# A nanobody against a DUF1795 domain-containing protein

The target is a DUF1795 domain-containing protein from Cystobacterineae.

Target sequence: MTTPNLIKHGALRLSLPEGWLDASQVVAVGPEERGFRPNLVVSIEPLRPGETLAQFTQRSLVHLRRLEGFSLAEERAATFGPHQGVLREYTFRIQGVLMAQYQFQILQNSVGYSFTYCQLPEKMAATRAVAEQFFATAQVSANPELAVSRVNTVLGARW

Starting nanobody, numbered sequentially along the chain: EVQVVESGGGLVQPGGSLRLSCAASGFTFGDSVIDVGWYRQAPGNQHERVAIISLSGFTKYPDSVKGRFTISRDNAKNTGYLQMNSLKSEDTAVYYCATTKLSTDGEFDTYWGQGTQVTVSS

Computed backbone of the complex, before any changes:
Amino acid sequence: MTTPNLIKHGALRLSLPEGWLDASQVVAVGPEERGFRPNLVVSIEPLRPGETLAQFTQRSLVHLRRLEGFSLAEERAATFGPHQGVLREYTFRIQGVLMAQYQFQILQNSVGYSFTYCQLPEKMAATRAVAEQFFATAQVSANPELAVSRVNTVLGARW
Amino acid sequence: EVQVVESGGGLVQPGGSLRLSCAASGFTFGDSVIDVGWYRQAPGNQHERVAIISLSGFTKYPDSVKGRFTISRDNAKNTGYLQMNSLKSEDTAVYYCATTKLSTDGEFDTYWGQGTQVTVSS
């Protein structure tokens, strides 16, 4: 018998049935700018057995390259606060509208975390520091009490 | 043991070309190396990154060398390269290769070579 997983969010507690997976994302939304709200989405996925951060980030890129008008502007190793990972900046279109994303991917305890900051392209250079502050201050706990909570294995934690 | 060694520096006339190599041992580029970068430092200056190539093959250059320098990596040979064409006196510097490797636990290991001198003078 596996221990049931529990989704916790503020005062909300949801017990998951056997075989159900937590596919929750964390979403923060900024003030409106020219009809757009910049946002940060944190996606969580357990890695496949033996999967490295390099492999995780490369299969993410395969999916990103399918976005309409995808154009890669930056890809490199980066460090923000205690986190080391792969940083990308790219543009693409949603329903014809050009958007920019600044994405940082890390691996912690065999779990992949993707921090994706979305912004208007003309605003990205002036606002990257906002995203970098999120990247640098994020905390991924290894608390033993939290270790009994199963991490989601569902790749589709992104939308 | 993971090491990187640069080669290919030397003395060249303005307008000439050099090809720098960055040979790695102890790992394969395709498995763990996120990026390879070439940096240079002239006396009295800060380090300047002159090229980077990522795991996916994405490349980026500052305006000072764009169009003249080309970075590449040969994952089968575990070697990075910097092709430098149309060299100018201001390209005179010690050139360093750096490879950044991530472990499965997300810790960086950046391995720098010892540097190779490039001198452009008539």
């Amino acid at each position: 018998m596996t221990t049931p997983n529990l989704i916790k969010h503020g005062a909300l507690r949801l017990s998951l049935p056997e075989g159900w997976l937590d596919a929750s994302q964390v979403v923060a939304v900024g003030p409106e700018e020219r009809g757009f709200r910049p946002n940060l989405v944190v996606s969580i996925e357990p890695l496949r057995p033996g999967e490295t951060l390099a492999q995780f980030t490369q299969r993410s890129l395969v999916h990103l390259r399918r976005l309409e008008g995808f154009s890669l502007a930056e890809e490199r190793a980066a460090t923000f606060g205690p986190h080391q990972g792969v940083l990308r900046e790219y543009t693409f279109r949603i329903q014809g509208v050009l958007m920019a994303q600044y994405q940082f991917q890390i691996l912690q305890n065999s779990v992949g975390y993707s921090f994706t900051y979305c912004q208007l392209p003309e605003k990205m250079a002036a606002t990257r520091a906002v995203a970098e502050q999120f990247f640098a201050t994020a905390q991924v706990s290894a608390n033993p009490e939290l270790a009994v909570s199963r991490v989601n294995t569902v790749l589709g934690a992104r939308w | 043991e993971v090491q990187v060694v640069e080669s290919g520096g030397g003395l060249v006339q303005p307008g000439g070309s050099l090809r720098l190599s960055c040979a790695a041992s102890g790992f394969t580029f395709g498995d763990s190396v996120i990026d390879v970068g070439w940096y240079r430092q002239a006396p009295g200056n800060q380090h300047e990154r002159v090229a980077i190539i990522s795991l996916s093959g994405f490349t980026k250059y500052p305006d000072s060398v764009k169009g003249r320098f080309t970075i590449s990596r040969d994952n089968a040979k575990n070697t990075g390269y910097l092709q430098m064409n149309s060299l100018k006196s201001e390209d005179t510097a010690v050139y360093y290769c750096a490879t950044t490797k991530l472990s499965t636990d997300g810790e960086f290991d950046t391995y720098w070579g010892q540097g190779t001198q490039v001198t452009v003078s008539s």

All structures and binding effects here are computed estimates that only experiments could confirm.

## CDR2 and CDR3 along the target's strands

Step 1 applies Ser56→Arg + Thr104→Gly + Phe108→Ser to the starting nanobody, our first baseline, and predicted affinity decreases sharply. In the baseline, Ser56 hydrogen-bonds to target Glu75, Thr104 has no steady partner, and Phe108 lies against target Ala77, Ala78, Gln84 and Gly85. The variant cannot be placed reliably. Serine probably leaves the ring's patch uncovered, but the mutations' effects cannot be separated.

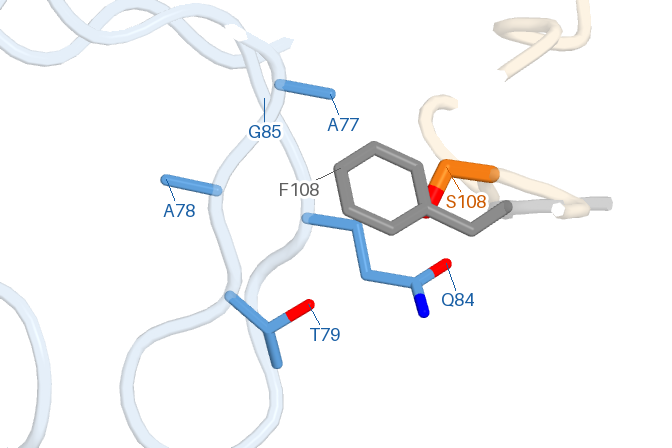
Phe108→Ser overlaid on the baseline pose, with the old side chain gray, the new one orange, and target Ala77, Ala78, Gln84 and Gly85 blue. Each close-up shows one of several predicted models, with close polar atoms joined by dashes; the text counts only contacts that most of the models share.

Step 2, Ser56→Pro + Lys60→Leu + Glu107→Leu, gives a far poorer predicted binder with no dependable pose. Proline lacks the hydroxyl that bonds to target Glu75, and leucine cannot replace Lys60's salt bridge to target Glu74. These losses plausibly matter more than changing binder Glu107, which only grazes target Gln84.

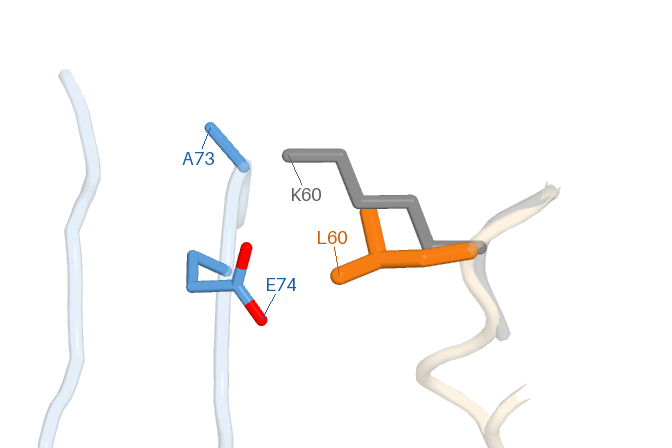
Lys60→Leu overlaid on the baseline pose, beside target Ala73 and Glu74.

## CDR1 and its neighbouring loops

With Asp35→Trp + Leu55→Tyr in step 3, predicted affinity decreases steeply. Baseline Asp35 hydrogen-bonds to the backbone of target Ala77, while Leu55 rests on the target helix at Ala54 and Gln58. Large aromatics may crowd these sites, though the variant's placement is uncertain.

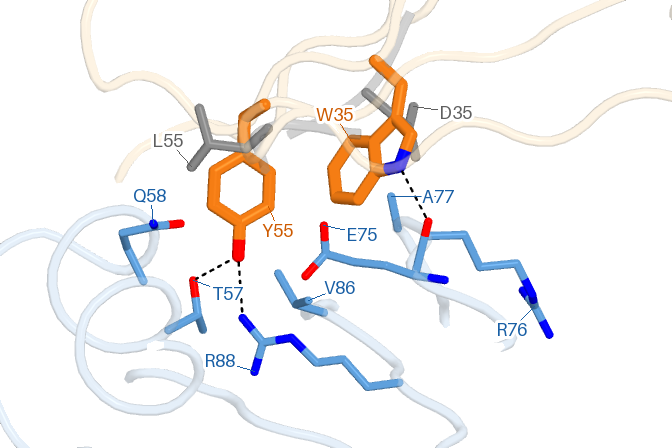
Asp35→Trp + Leu55→Tyr near target Gln58, Glu75, Arg76 and Ala77.

Step 4 combines Ile34→Leu + Asp35→Ser + Gly106→Asp and is a much poorer predicted binder. In the baseline, Ile34 touches target Ala54, Ala77 and Val86, and Gly106 brushes target Gln84. No reliable complex emerges. Serine may be too short to keep Asp35's bond to the target backbone, and Asp106 adds bulk and charge where there was no side chain.

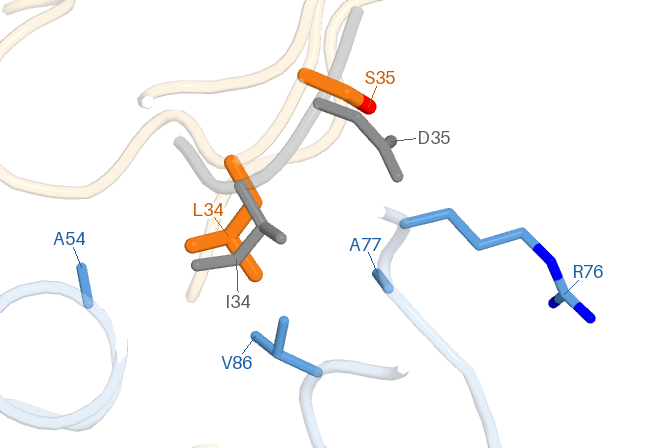
Ile34→Leu + Asp35→Ser near target Ala54, Arg76, Ala77 and Val86.

Step 5 makes Ile34→Leu alone, and predicted affinity is essentially unchanged, so the baseline stays. Leucine, equally large and similarly hydrophobic, meets the same target residues. This points to the other mutations, or the combination, as the trouble in step 4.

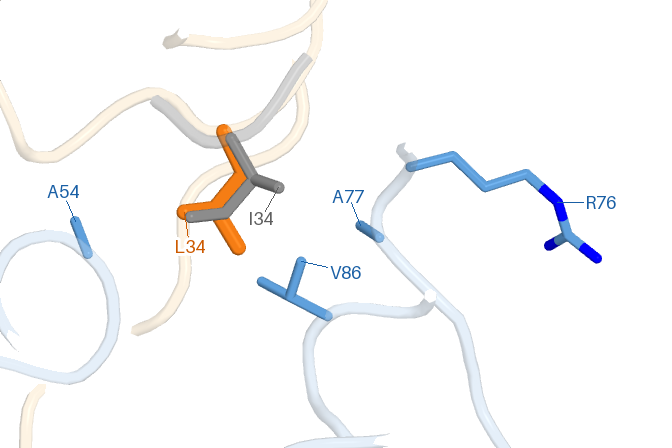
Ile34→Leu among target Ala54, Ala77 and Val86.

In step 6, Ser54→Asp + Thr104→Asn + Asp105→Asn, predicted affinity decreases greatly and no trustworthy pose remains. Of the original residues, only Ser54 has a steady contact, touching and hydrogen-bonding to target Glu75. Aspartate would put one negative charge beside another, making repulsion a likely contributor.

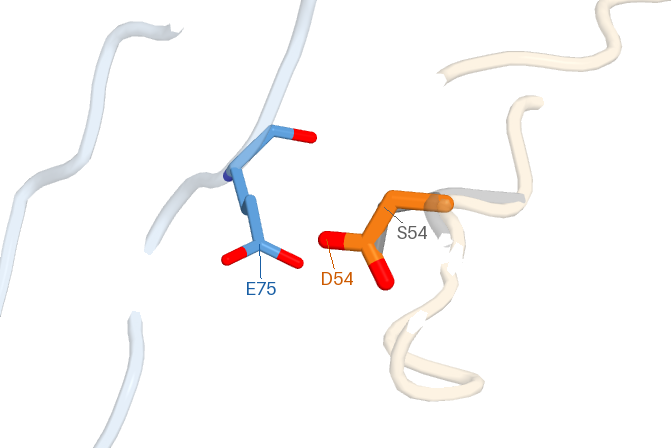
Ser54→Asp overlaid on the baseline pose, beside target Glu75.

## The hydrophobic face of CDR3

Step 7 introduces Leu102→Phe, and predicted affinity increases. Both side chains lean on target Leu53. The broader ring may cover this hydrophobic helix residue more fully, although the unchanged partner leaves the reason open. Phe102 enters the baseline.

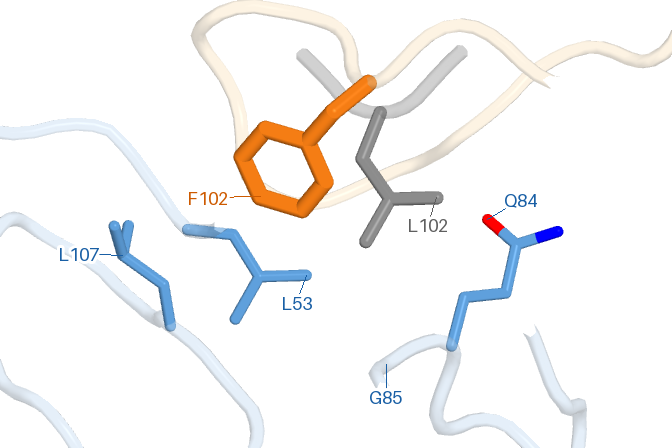
Leu102→Phe near target Leu53, Gln84, Gly85 and Leu107.

Phe108→Pro, in step 8, makes a poorer predicted binder. Proline still touches target Gln84 but loses target Ala77 and Ala78, along with the backbone hydrogen bond to Gln84. That fits its small ring and lack of a backbone NH. Elsewhere, Phe102 gains contact with target Gln84, while Asp31 loses a hydrogen bond to target Gln55.

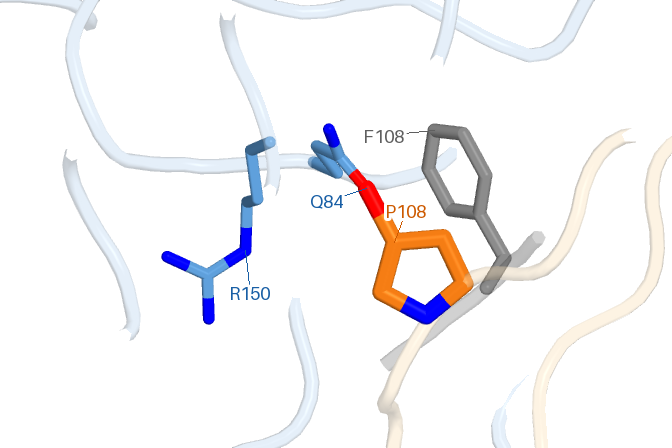
Phe108→Pro near target Gln84 and Arg150, with the old binder overlaid on the new pose.

Step 9 brings Asp35→Tyr + Leu55→His + Phe108→Leu, and predicted affinity decreases markedly. Without a credible pose, we can only reason from the baseline. Tyrosine may not fit where Asp35 meets target Arg76 and Ala77, histidine is a more polar partner for target Ala54, and leucine offers less surface than Phe108.

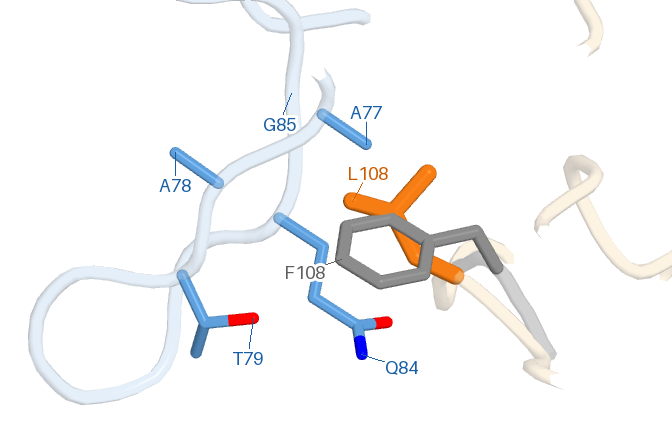
Phe108→Leu overlaid on the baseline pose, by target Ala77, Ala78, Gln84 and Gly85.

## CDR1 between helix and strand

Step 10, Asp31→Phe, yields a far poorer predicted binder whose position on the target is unresolved. Asp31 hydrogen-bonds to target Gln55 in the baseline, which a phenyl ring cannot do. The site may suit a small polar residue better than a bulky hydrophobic one.

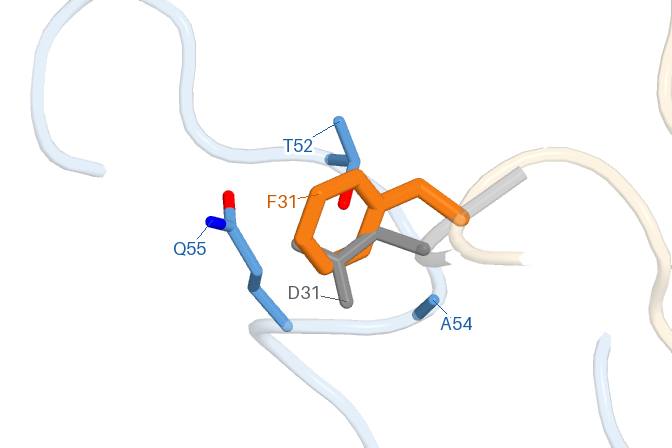
Asp31→Phe near target Thr52, Ala54 and Gln55.

After Ile34→Leu + Ser103→Tyr in step 11, predicted affinity stays about level. Position 34 trades target Ala77 for target Ala54 and Val86, exchanging one nonpolar surface for another. Neither residue at 103 holds a steady contact. Lys60 gains a hydrogen bond to the backbone of target Ala73 without evident benefit, and the baseline is kept.

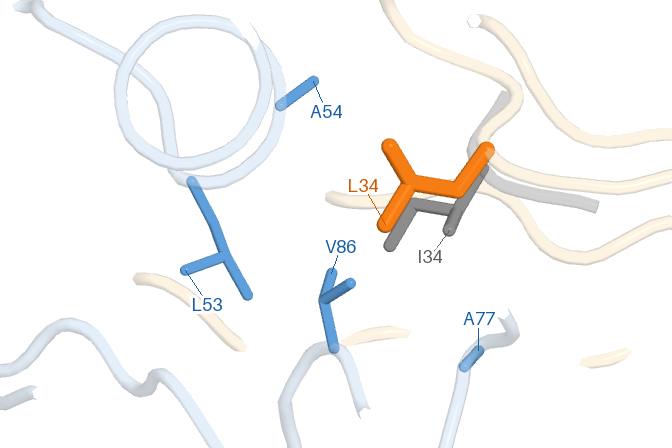
Ile34→Leu beside target Leu53, Ala54, Ala77 and Val86.

Step 12 pairs Asp35→Trp + Phe58→His, and predicted affinity decreases heavily, leaving no convincing pose. Baseline Phe58 lies along the target strand from Leu72 to Glu75, which the smaller, more polar histidine may cover less well. Tryptophan again removes the carboxylate facing the backbone of target Ala77. Either mutation could be responsible.

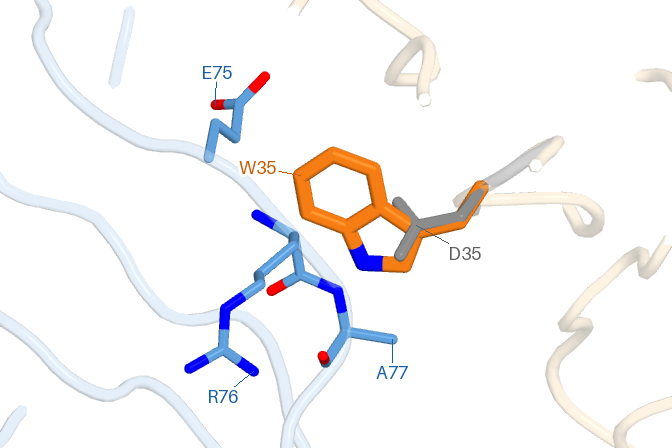
Asp35→Trp overlaid on the baseline pose, by target Glu75, Arg76 and Ala77.

## Around target Leu53, Leu107 and Glu75

Step 13, Ile34→Leu + Phe102→Leu + Ser103→Tyr, produces a far better predicted binder, which becomes the baseline. Leu34 keeps target Ala77, Leu102 keeps target Leu53, and both now reach target Ala54. Asp105 gains a backbone-to-backbone hydrogen bond with target Leu53, while Asp31 loses its bond to target Gln55. Tyr103 has no steady partner.

CDR3 may be settling more closely against the helix. Since the mutations at 34 and 103 are neutral in step 11, and step 7 favors phenylalanine at 102, the gain appears to depend on the combination.

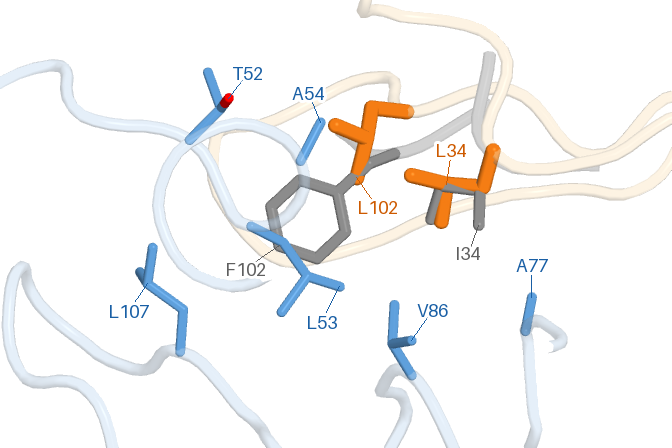
Ile34→Leu + Phe102→Leu near target Leu53, Ala54, Ala77 and Val86.

With Ser54→Ala + Gly106→Ala in step 14, predicted affinity increases, and both mutations join the baseline. Binder Ala54 gives up the hydrogen bond to target Glu75 but stays in contact. The new methyl at 106 rests on target Leu107, which glycine only skimmed, and Phe108 now also reaches target Leu53. Added hydrophobic packing may explain the gain, though neither mutation is tested alone.

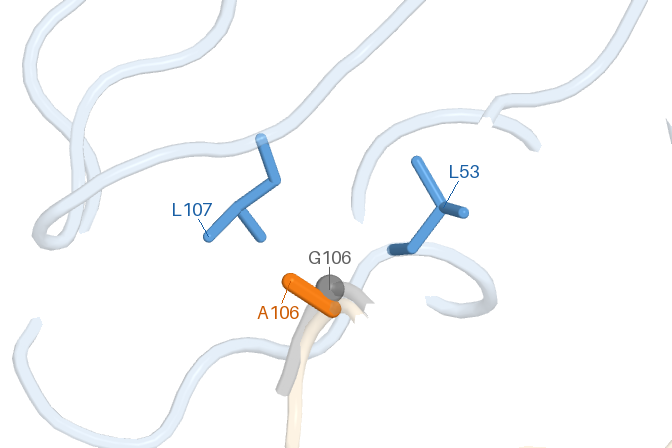
Gly106→Ala beside target Leu53 and Leu107.

Step 15 makes Ser56→Tyr + Ala106→Leu + Phe108→Trp, and the result is a much poorer predicted binder that cannot be positioned with confidence. Each mutation enlarges a residue already in contact: Ser56 at target Glu75, Ala106 at target Leu107, and Phe108 between target Leu53 and the strands. Overcrowding is a reasonable inference.

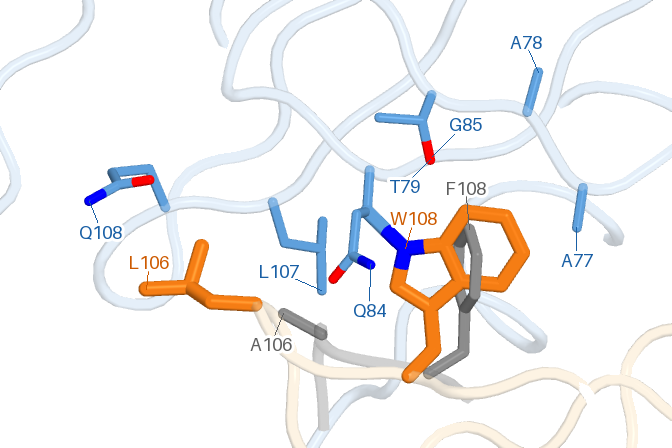
Ala106→Leu + Phe108→Trp near target Ala77, Ala78, Gln84, Gly85 and Leu107.

## The whole interface

The best design comes from step 14 and is a far better predicted binder than the start. It carries Ile34→Leu + Ser54→Ala + Ser103→Tyr + Gly106→Ala, with position 102 back at leucine.

Final sequence: EVQVVESGGGLVQPGGSLRLSCAASGFTFGDSVLDVGWYRQAPGNQHERVAIIALSGFTKYPDSVKGRFTISRDNAKNTGYLQMNSLKSEDTAVYYCATTKLYTDAEFDTYWGQGTQVTVSS

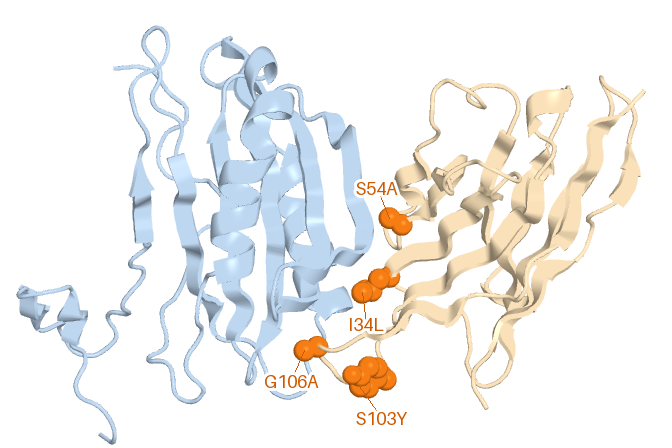
The final complex, with the target pale blue, the binder pale orange, and side chains that differ from the start as orange spheres.

Around target Leu53, Ala54, Ala77 and Leu107, the predictions favor closely fitted hydrophobic side chains: leucine at binder positions 34, 55 and 102, alanine at 106 and phenylalanine at 108. The choices at 34 and 102 depend on context, with the leucines doing best alongside Tyr103. In that setting, the backbone of Asp105 also bonds to the target helix.

Along the target strand from Leu72 to Ala77, they favor Phe58's flat ring with polar partners nearby: Asp35 for the backbone of target Ala77, Ser56 for target Glu75, and positive Lys60 and Arg49 for target Glu74. Binder position 54 does well with a small, uncharged residue.

The predictions argue directly against proline at 108 and phenylalanine at 31. More tentatively, because these mutations come only in groups, they disfavor replacing Asp35 or Ser56, placing a negative charge at binder position 54, and forcing larger side chains into positions 55, 106 and 108.